Researcher: The target is the flagella basal body P-ring formation protein FlgA from Marinobacterium: MLEASLAVRRGDRVTLEVRKGALLIRTTGTALQDARLNEQVDVENQSSGRQVRGTVTAPGVVTVR

The starting antibody Fv is: VH: EVQLQESGPGLVQPSQSLSITCTVSGFSLDFSQVHWVRQSPGKGLEWLGVIDDVDKKLYNAAFISRLSISKDNSKSQVFFKMNSLQTNDTAIYFCVRDDMIYFEDEYWGQGTLVTVSA VL: DVLMTQTPLSLPVSLGDQASISCRSSQTLEDDDGDTWLEWYLQKPGQSPKLLIYKATETPSGVPDRFSGSGSGTDFTLKISRVEAADLGVYYCFQFNYAPLTFGGGTKLEIK

Backbone model:
Amino acid sequence: MLEASLAVRRGDRVTLEVRKGALLIRTTGTALQDARLNEQVDVENQSSGRQVRGTVTAPGVVTVR
Amino acid sequence: EVQLQESGPGLVQPSQSLSITCTVSGFSLDFSQVHWVRQSPGKGLEWLGVIDDVDKKLYNAAFISRLSISKDNSKSQVFFKMNSLQTNDTAIYFCVRDDMIYFEDEYWGQGTLVTVSA
Amino acid sequence: DVLMTQTPLSLPVSLGDQASISCRSSQTLEDDDGDTWLEWYLQKPGQSPKLLIYKATETPSGVPDRFSGSGSGTDFTLKISRVEAADLGVYYCFQFNYAPLTFGGGTKLEIK
Repeated sequence: MLEASLAVRRGDRVTLEVRKGALLIRTTGTALQDARLNEQVDVENQSSGRQVRGTVTAPGVVTVR
Repeated sequence: EVQLQESGPGLVQPSQSLSITCTVSGFSLDFSQVHWVRQSPGKGLEWLGVIDDVDKKLYNAAFISRLSISKDNSKSQVFFKMNSLQTNDTAIYFCVRDDMIYFEDEYWGQGTLVTVSA
Repeated sequence: DVLMTQTPLSLPVSLGDQASISCRSSQTLEDDDGDTWLEWYLQKPGQSPKLLIYKATETPSGVPDRFSGSGSGTDFTLKISRVEAADLGVYYCFQFNYAPLTFGGGTKLEIK
């Protein structure tokens, strides 16, 4: 089923996780494309308005490395 | 324009508590981490702890028994409290905004000197 | 705790000299993904520290290209290719691969 494989849809409000060494930040962004688990997606960071690219690590969750 | 300003008591007697308020502008505490760092002649720069955008805290273990960090997002303020001060806690105390996504968006307050003296 | 050892403690130079500052960590600052969580800061007299280098080797926008970072694992170097008066102050390395986050002891860059 095509719909069952998407973990993030364009326009979704997603959790944006950043893990840098011992630090973790979680913030909110807007997904700019559809994506499946383990795929890359661009997210507009709600705090700064800038785009970052991350990996979909769970439904609605994008991790920036 | 991002700004942080620390406001503290200046002089504190031994065994008393320290309270410092960091007032921020130009960014939202809903979406930032704020660190506390101090600087003293004896120990240089020491990281004390951080409060994140969802109020999770991470403290330096050396201070965890006497340190509390909190914030009020509606007032754009971060609060630092440290109990049981001794003379070796004399230092300049800084609050620091760190946007971990964009390394160029680190901002330090000017610092506030806290002297612990009888 | 990760110990950060800087050498030298004081580095007297003439303007125009190259300067080199060393930082050693007691544990690797490289994470499982291959990223290195080491930063360099400059604190000019009477000012707060300012970021010079991140991820051991990367230079933020606005930092002059005469500053460069190198090294990996536990051994790191900051170089200044031609020292200017504006570069005087205390340089700190800083790690955040492990909590607690820790600074080096500082290196004072000063005129002979």

Modeller: Every structure and binding effect here is a computed prediction, not a measurement.

Researcher: The first step is H:F31L+H:D53L, numbering sequentially along the heavy (H:) and light (L:) chains and leaving target residues unprefixed. H:F31 rests on S47, and H:D53 grazes I25, R26 and T27. Does this hurt binding?

Modeller: No, predicted binding is essentially unchanged, so the start remains the baseline. H:L53 settles against R26 and T27, while H:L31 only brushes T27 and S47. The gain and loss may cancel.

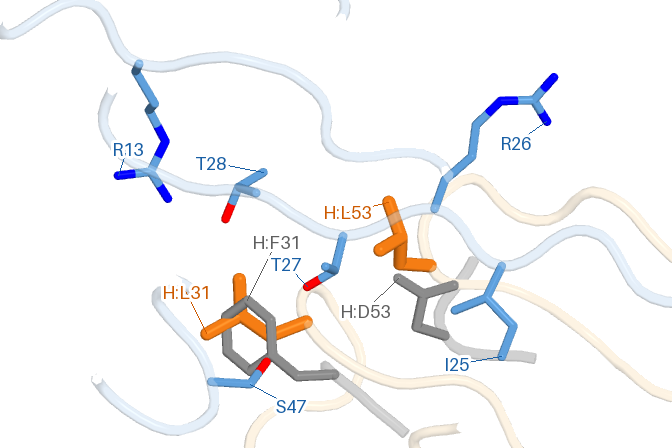
H:F31L+H:D53L near I25, R26, T27 and S47, with old side chains gray, new ones orange and target residues blue. Here and below, any dashes link polar atoms that lie close in one sampled model; the text counts only contacts that most of the models share.

Researcher: Next is H:L29G+H:F31Y. H:L29 has no lasting target contact, and H:F31 lies against S47. What is the consequence for engagement?

Modeller: Probably stronger engagement, and this becomes the baseline. H:Y31 lies on the hydrophobic L16 and V18, H:G29 skims R50, and H:D30 gains a hydrogen bond to S48. H:I101 leaves V52, and H:Y102 loses its bond to the R50 backbone. Glycine may let CDR-H1 resettle so the ring reaches a better surface, but neither swap can take the credit alone.

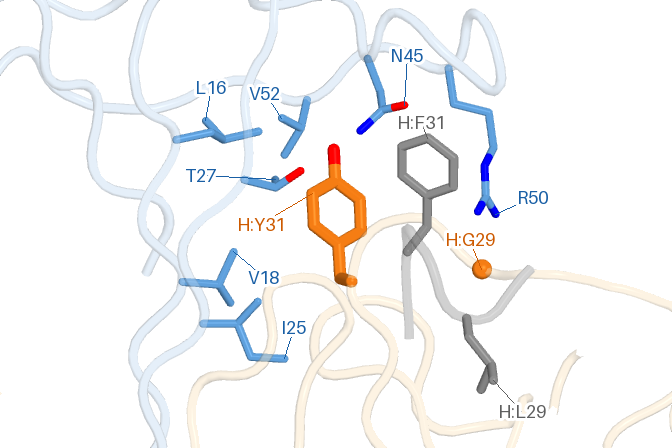
H:L29G+H:F31Y near L16, V18, N45 and R50, with the old binder laid onto the new pose.

Researcher: H:D53 now makes no steady contact. Give me a call on H:D53T: keep, cut, or indifferent?

Modeller: Keep; predicted binding improves, and the baseline takes it. The threonine just reaches I25, too little contact to explain the gain. Removing a charge beside that hydrophobic residue may help.

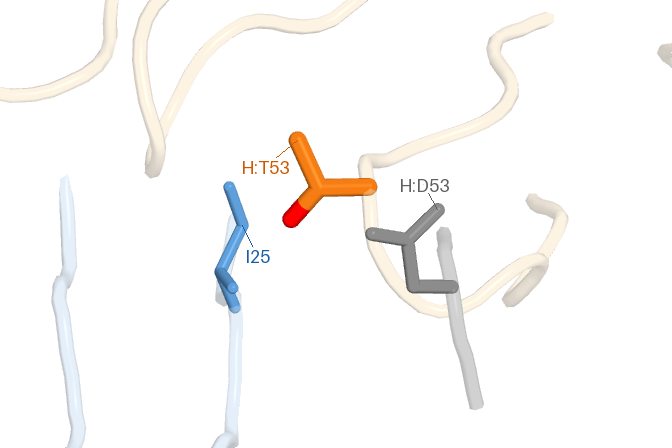
H:D53T beside I25.

Researcher: H:D52 sits against I25. Does H:D52P raise, lower or preserve binding?

Modeller: It lowers predicted binding, so H:D52 stays. Proline loses touch with the target. H:V54 picks up L24 and R26, but H:D30 gives up its contact with N45, hydrogen bond to S48 and salt bridge with R50. The aspartate may help position the neighbouring loop.

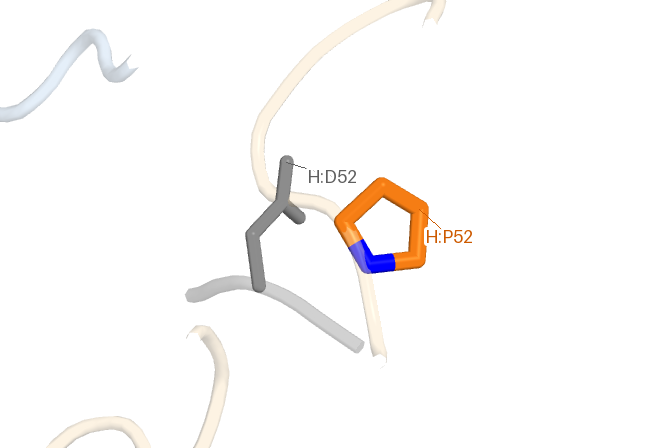
Close-up of H:D52P, with the old binder laid onto the new pose.

Researcher: L:A99 lightly touches A22. Does L:A99F make the binder stickier?

Modeller: No, it is modelled as about equally sticky, and the baseline holds. The ring covers A22 and L23, but L:L101 comes off L23, so one hydrophobic contact seems to replace another.

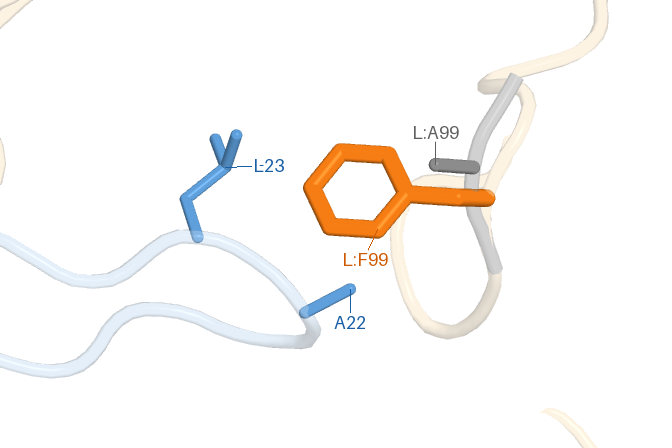
L:A99F beside A22 and L23.

Researcher: Back to H:D52, which leans on I25. Does H:D52L hurt binding?

Modeller: Yes, it hurts predicted binding badly and is dropped. Leucine merely grazes L24, and H:D30 again loses N45, S48 and R50. H:Y102 and H:D105 take up R50, apparently without compensating. Since proline and leucine cost the same contacts, losing the aspartate is the likely problem.

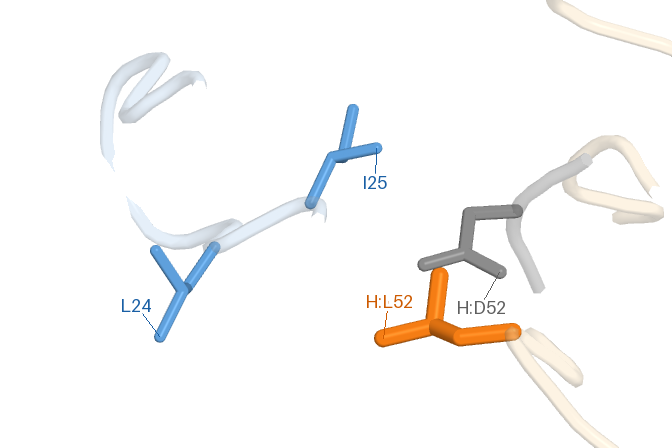
H:D52L near L24 and I25.

Researcher: Now H:D30L+H:Y31H+L:D35E+L:F96E. H:D30 holds N45, S48 and R50; H:Y31 touches V18 and hydrogen-bonds to N45. L:D35 has no steady partner, while L:F96 lies along K20 and bonds to A22 backbone to backbone. What happens to engagement?

Modeller: Probably much weaker engagement, so none is kept. L:E96 adds a salt bridge with K20, and L:E35 brushes R65. However, H:L30 cannot make the aspartate's polar bonds, and H:H31 keeps N45 but leaves V18. I suspect those CDR-H1 losses, though the swaps are not separated.

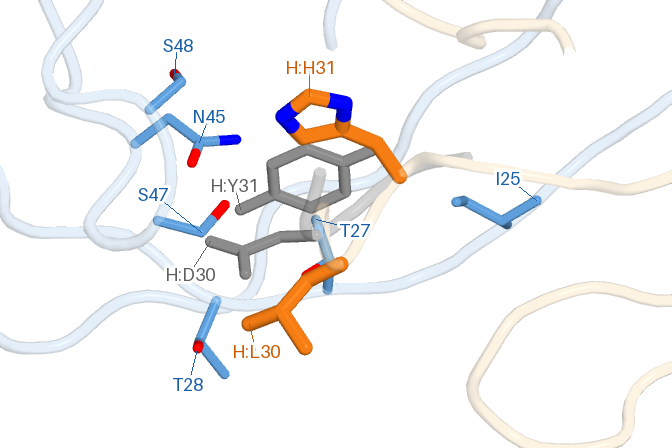
H:D30L+H:Y31H near T27, N45, S47 and S48, with the old binder laid onto the new pose.

Researcher: What is the call on L:F96M alone, at that contact with K20 and A22?

Modeller: Indifferent; predicted binding is flat, and the baseline stands. Methionine keeps both contacts, though L:L101 slips off L23. The backbone bond needs no particular side chain, and lysine's hydrocarbon stem seems not to require a ring.

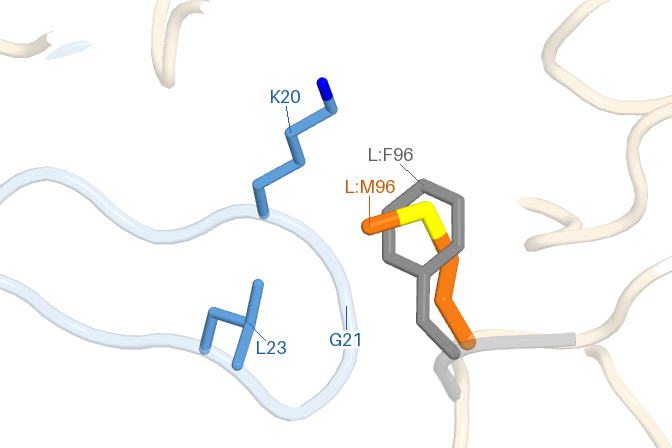
L:F96M near K20, G21 and L23.

Researcher: Take H:D52L+L:E30L. H:D52 contacts I25, and L:E30 has no regular contact. Is binding raised, lowered or preserved?

Modeller: Sharply lowered in the prediction, so both are discarded. L:L30 stays clear of the target, H:L52 skims L24 and I25, and H:D30 loses the same partners. H:D52L alone is enough to account for this.

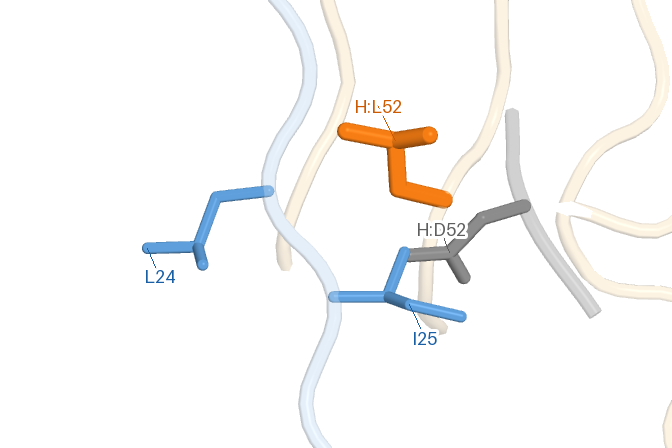
H:D52L beside L24 and I25.

Researcher: L:N97 brushes G21 and A22. Is the binder stickier with L:N97S?

Modeller: No, it is expected to be about as sticky, leaving the baseline unchanged. Serine makes a backbone hydrogen bond with A22, which seems to add little where L:F96 already makes one.

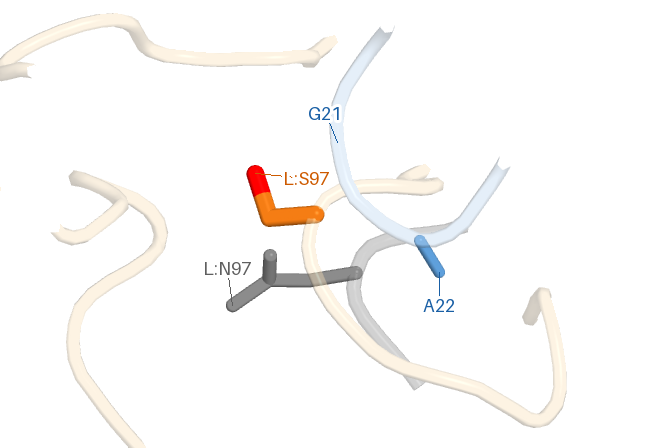
L:N97S beside G21 and A22.

Researcher: Next, H:L58I+H:D99L+H:F103G+L:D35E. H:L58 grazes A22 and L23, H:D99 has a backbone hydrogen bond to K20, H:F103 rests against K20, and L:D35 is free. Does this hurt?

Modeller: Yes, predicted binding falls steeply, and the set is rejected. H:I58 meets L23, but H:L99 and H:G103 both let go of K20, and L:E35 finds no partner. The pose shifts and H:D30 loses its hold. Loosening the CDR-H3 grip on K20 is a plausible cause, though not isolated.

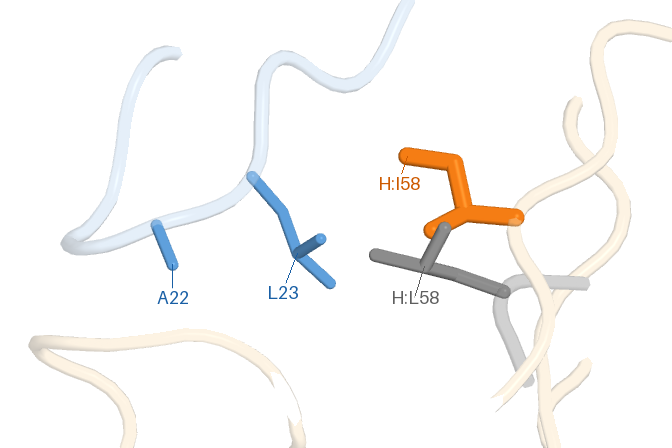
H:L58I beside A22 and L23.

Researcher: Predict the consequence of H:D30W, replacing the partner of N45, S48 and R50.

Modeller: Probably weaker engagement, so the aspartate remains. Tryptophan spreads over a broad patch including L16, V43, N45, R50 and V52. Yet the S48 hydrogen bond and this position's R50 salt bridge disappear, as does the H:Y31 bond to N45. Here, well-matched polar bonds appear to be worth more than coverage.

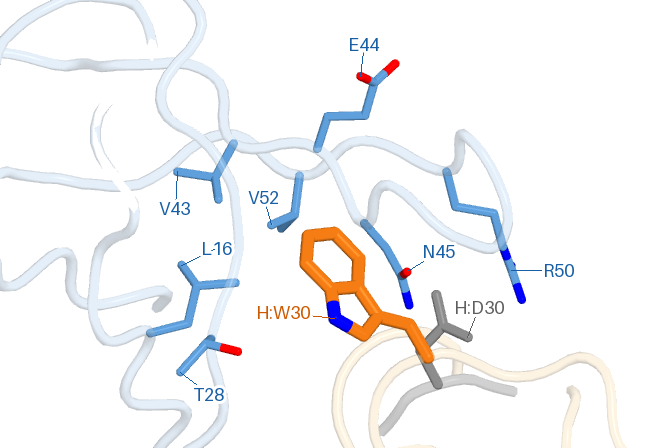
H:D30W near L16, V43, N45, R50 and V52.

Researcher: Now H:K57T+H:M100L+L:F96L+L:A99F. H:K57 has no steady contact, and H:M100 spans V18, R19, K20, L23, L24 and I25. L:F96 engages K20 and A22, which L:A99 also brushes. Keep, cut, or indifferent?

Modeller: Keep; computed binding improves, and all enter the baseline. H:L100 retains everything except R19, L:L96 preserves K20 and the A22 bond, and L:F99 covers A22 and L23, this time with L:L101 still on L23. H:T57 makes no contact, and H:D30 leaves N45. The nonpolar side chains may fit better together around L23. L:A99F was neutral alone, and no single swap can be credited.

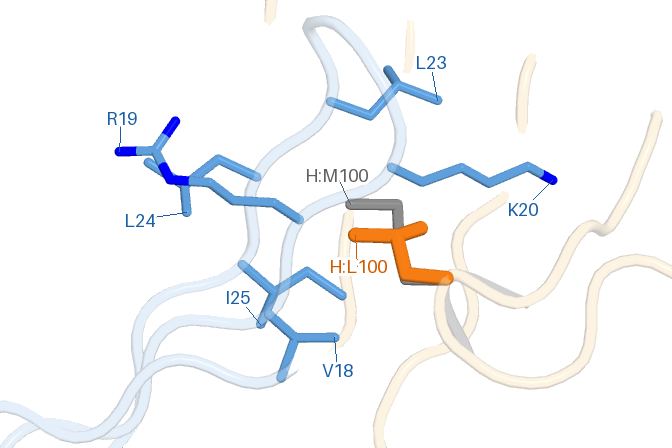
H:M100L among V18, R19, K20, L23, L24 and I25.

Researcher: H:D52 rests on I25, and H:V54 skims R26 and T27. Does H:D52L+H:V54P raise, lower or preserve binding?

Modeller: It greatly lowers predicted binding, and the baseline stays. H:L52 does contact I25, but H:P54 loses the target and the pose moves. H:D30 releases S48 and R50, and H:Y31 leaves L16. Touching I25 is apparently not all that H:D52 contributes.

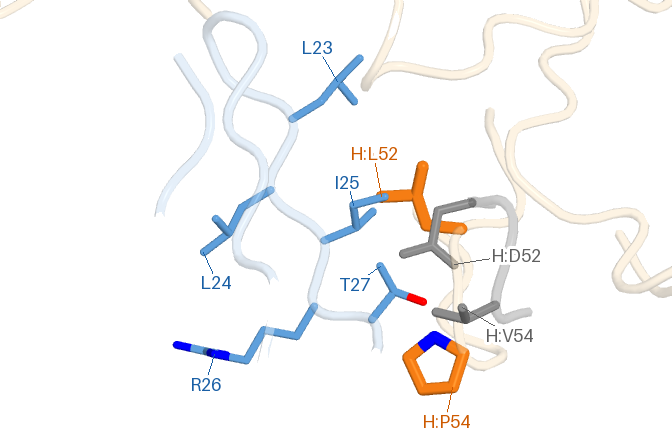
H:D52L+H:V54P near L24, I25, R26 and T27.

Researcher: H:Q33 also lies against I25. Does H:Q33V make the binder stickier?

Modeller: No, it is predicted to be far less sticky, so glutamine stays. Valine still meets I25, but the binder shifts, gaining backbone contacts at R26 while H:D30 loses S48 and R50 and H:Y31 loses L16. Glutamine's length or polar tip may set the loop's position.

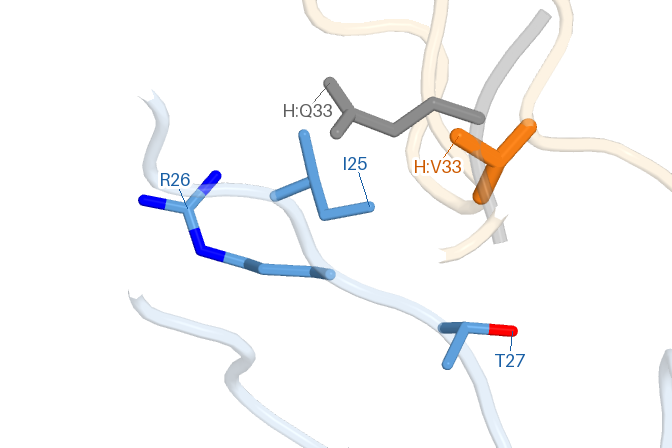
H:Q33V near I25, R26 and T27, with the old binder laid onto the new pose.

Researcher: Consider H:Y31V+L:F99Y. H:Y31 covers L16 and V18 and bonds to N45; L:F99 covers A22 and L23. Does the pair hurt binding?

Modeller: Yes, severely in the model, and neither is carried forward. H:V31 loses the target, L:Y99 only grazes A22, and the pose shifts, breaking the H:D30 bonds. Valine is probably too short, and the added hydroxyl may suit the nonpolar patch poorly; either could contribute.

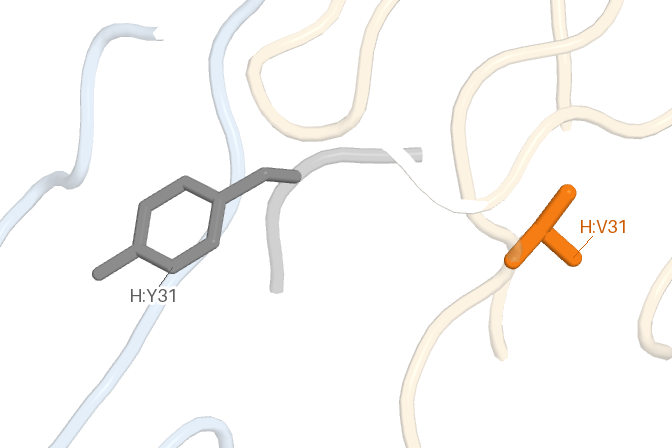
Close-up of H:Y31V, with the old binder laid onto the new pose.

Researcher: H:I101 sits on V18 and V64, and L:L101 on L23. What does H:I101T+L:L101I do to engagement?

Modeller: Probably much weaker engagement, so the baseline stands. L:I101 still meets L23, but H:T101 leaves V64 and scarcely reaches V18, and the pose changes. A smaller, more polar residue against those valines is the likelier culprit, though it is not tried alone.

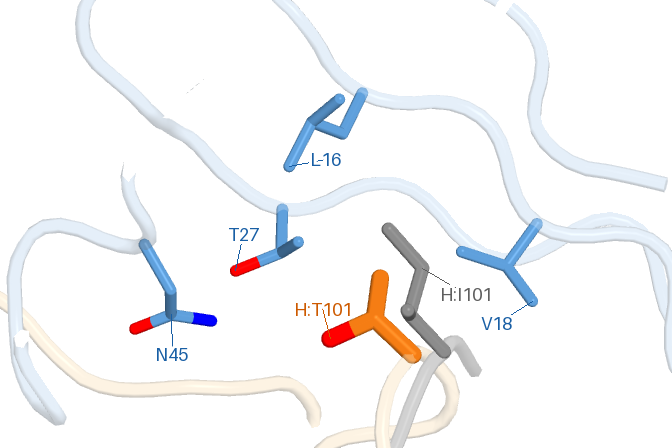
H:I101T near L16, V18, T27 and N45, with the old binder laid onto the new pose.

Researcher: Which design is best overall?

Modeller: The one carrying H:L29G+H:F31Y+H:D53T+H:K57T+H:M100L+L:F96L+L:A99F. It is predicted to bind far better than the start, with moderate confidence in the interface. Its sequence is: VH: EVQLQESGPGLVQPSQSLSITCTVSGFSGDYSQVHWVRQSPGKGLEWLGVIDTVDKTLYNAAFISRLSISKDNSKSQVFFKMNSLQTNDTAIYFCVRDDLIYFEDEYWGQGTLVTVSA VL: DVLMTQTPLSLPVSLGDQASISCRSSQTLEDDDGDTWLEWYLQKPGQSPKLLIYKATETPSGVPDRFSGSGSGTDFTLKISRVEAADLGVYYCFQLNYFPLTFGGGTKLEIK

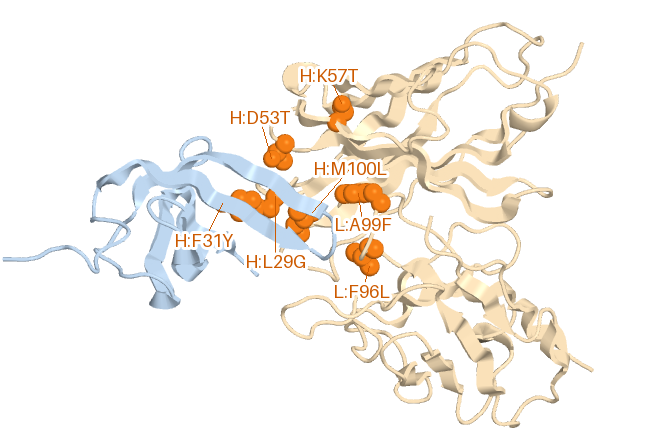
The final complex, with the target pale blue, the binder pale orange and side chains changed from the start as orange spheres.

Researcher: What does this target want from a binder?

Modeller: The predictions favor hydrophobic cover along the strands around V18, L23 and I25: leucine at H:100, isoleucine at H:101 reaching V64, and L:F99 and L:L101 on L23. K20 is enclosed by H:F103, L:W37 and a nonpolar side chain at L:96, with a salt bridge from H:D98 and a backbone bond from H:D99. L:D33 pairs with R65.

They also favor a polar anchor, with aspartate at H:30 bonding to S48 and R50. Beside it, tyrosine at H:31 covers L16 and V18 while bonding to N45, in a loop with glycine at H:29. Threonine is preferred to aspartate at H:53.

They argue against making H:D30, H:D52 or H:Q33 hydrophobic and, less certainly, against shrinking H:Y31, H:I101 or H:F103. Whenever the H:D30 bonds are lost, predicted binding falls, whatever new contacts appear.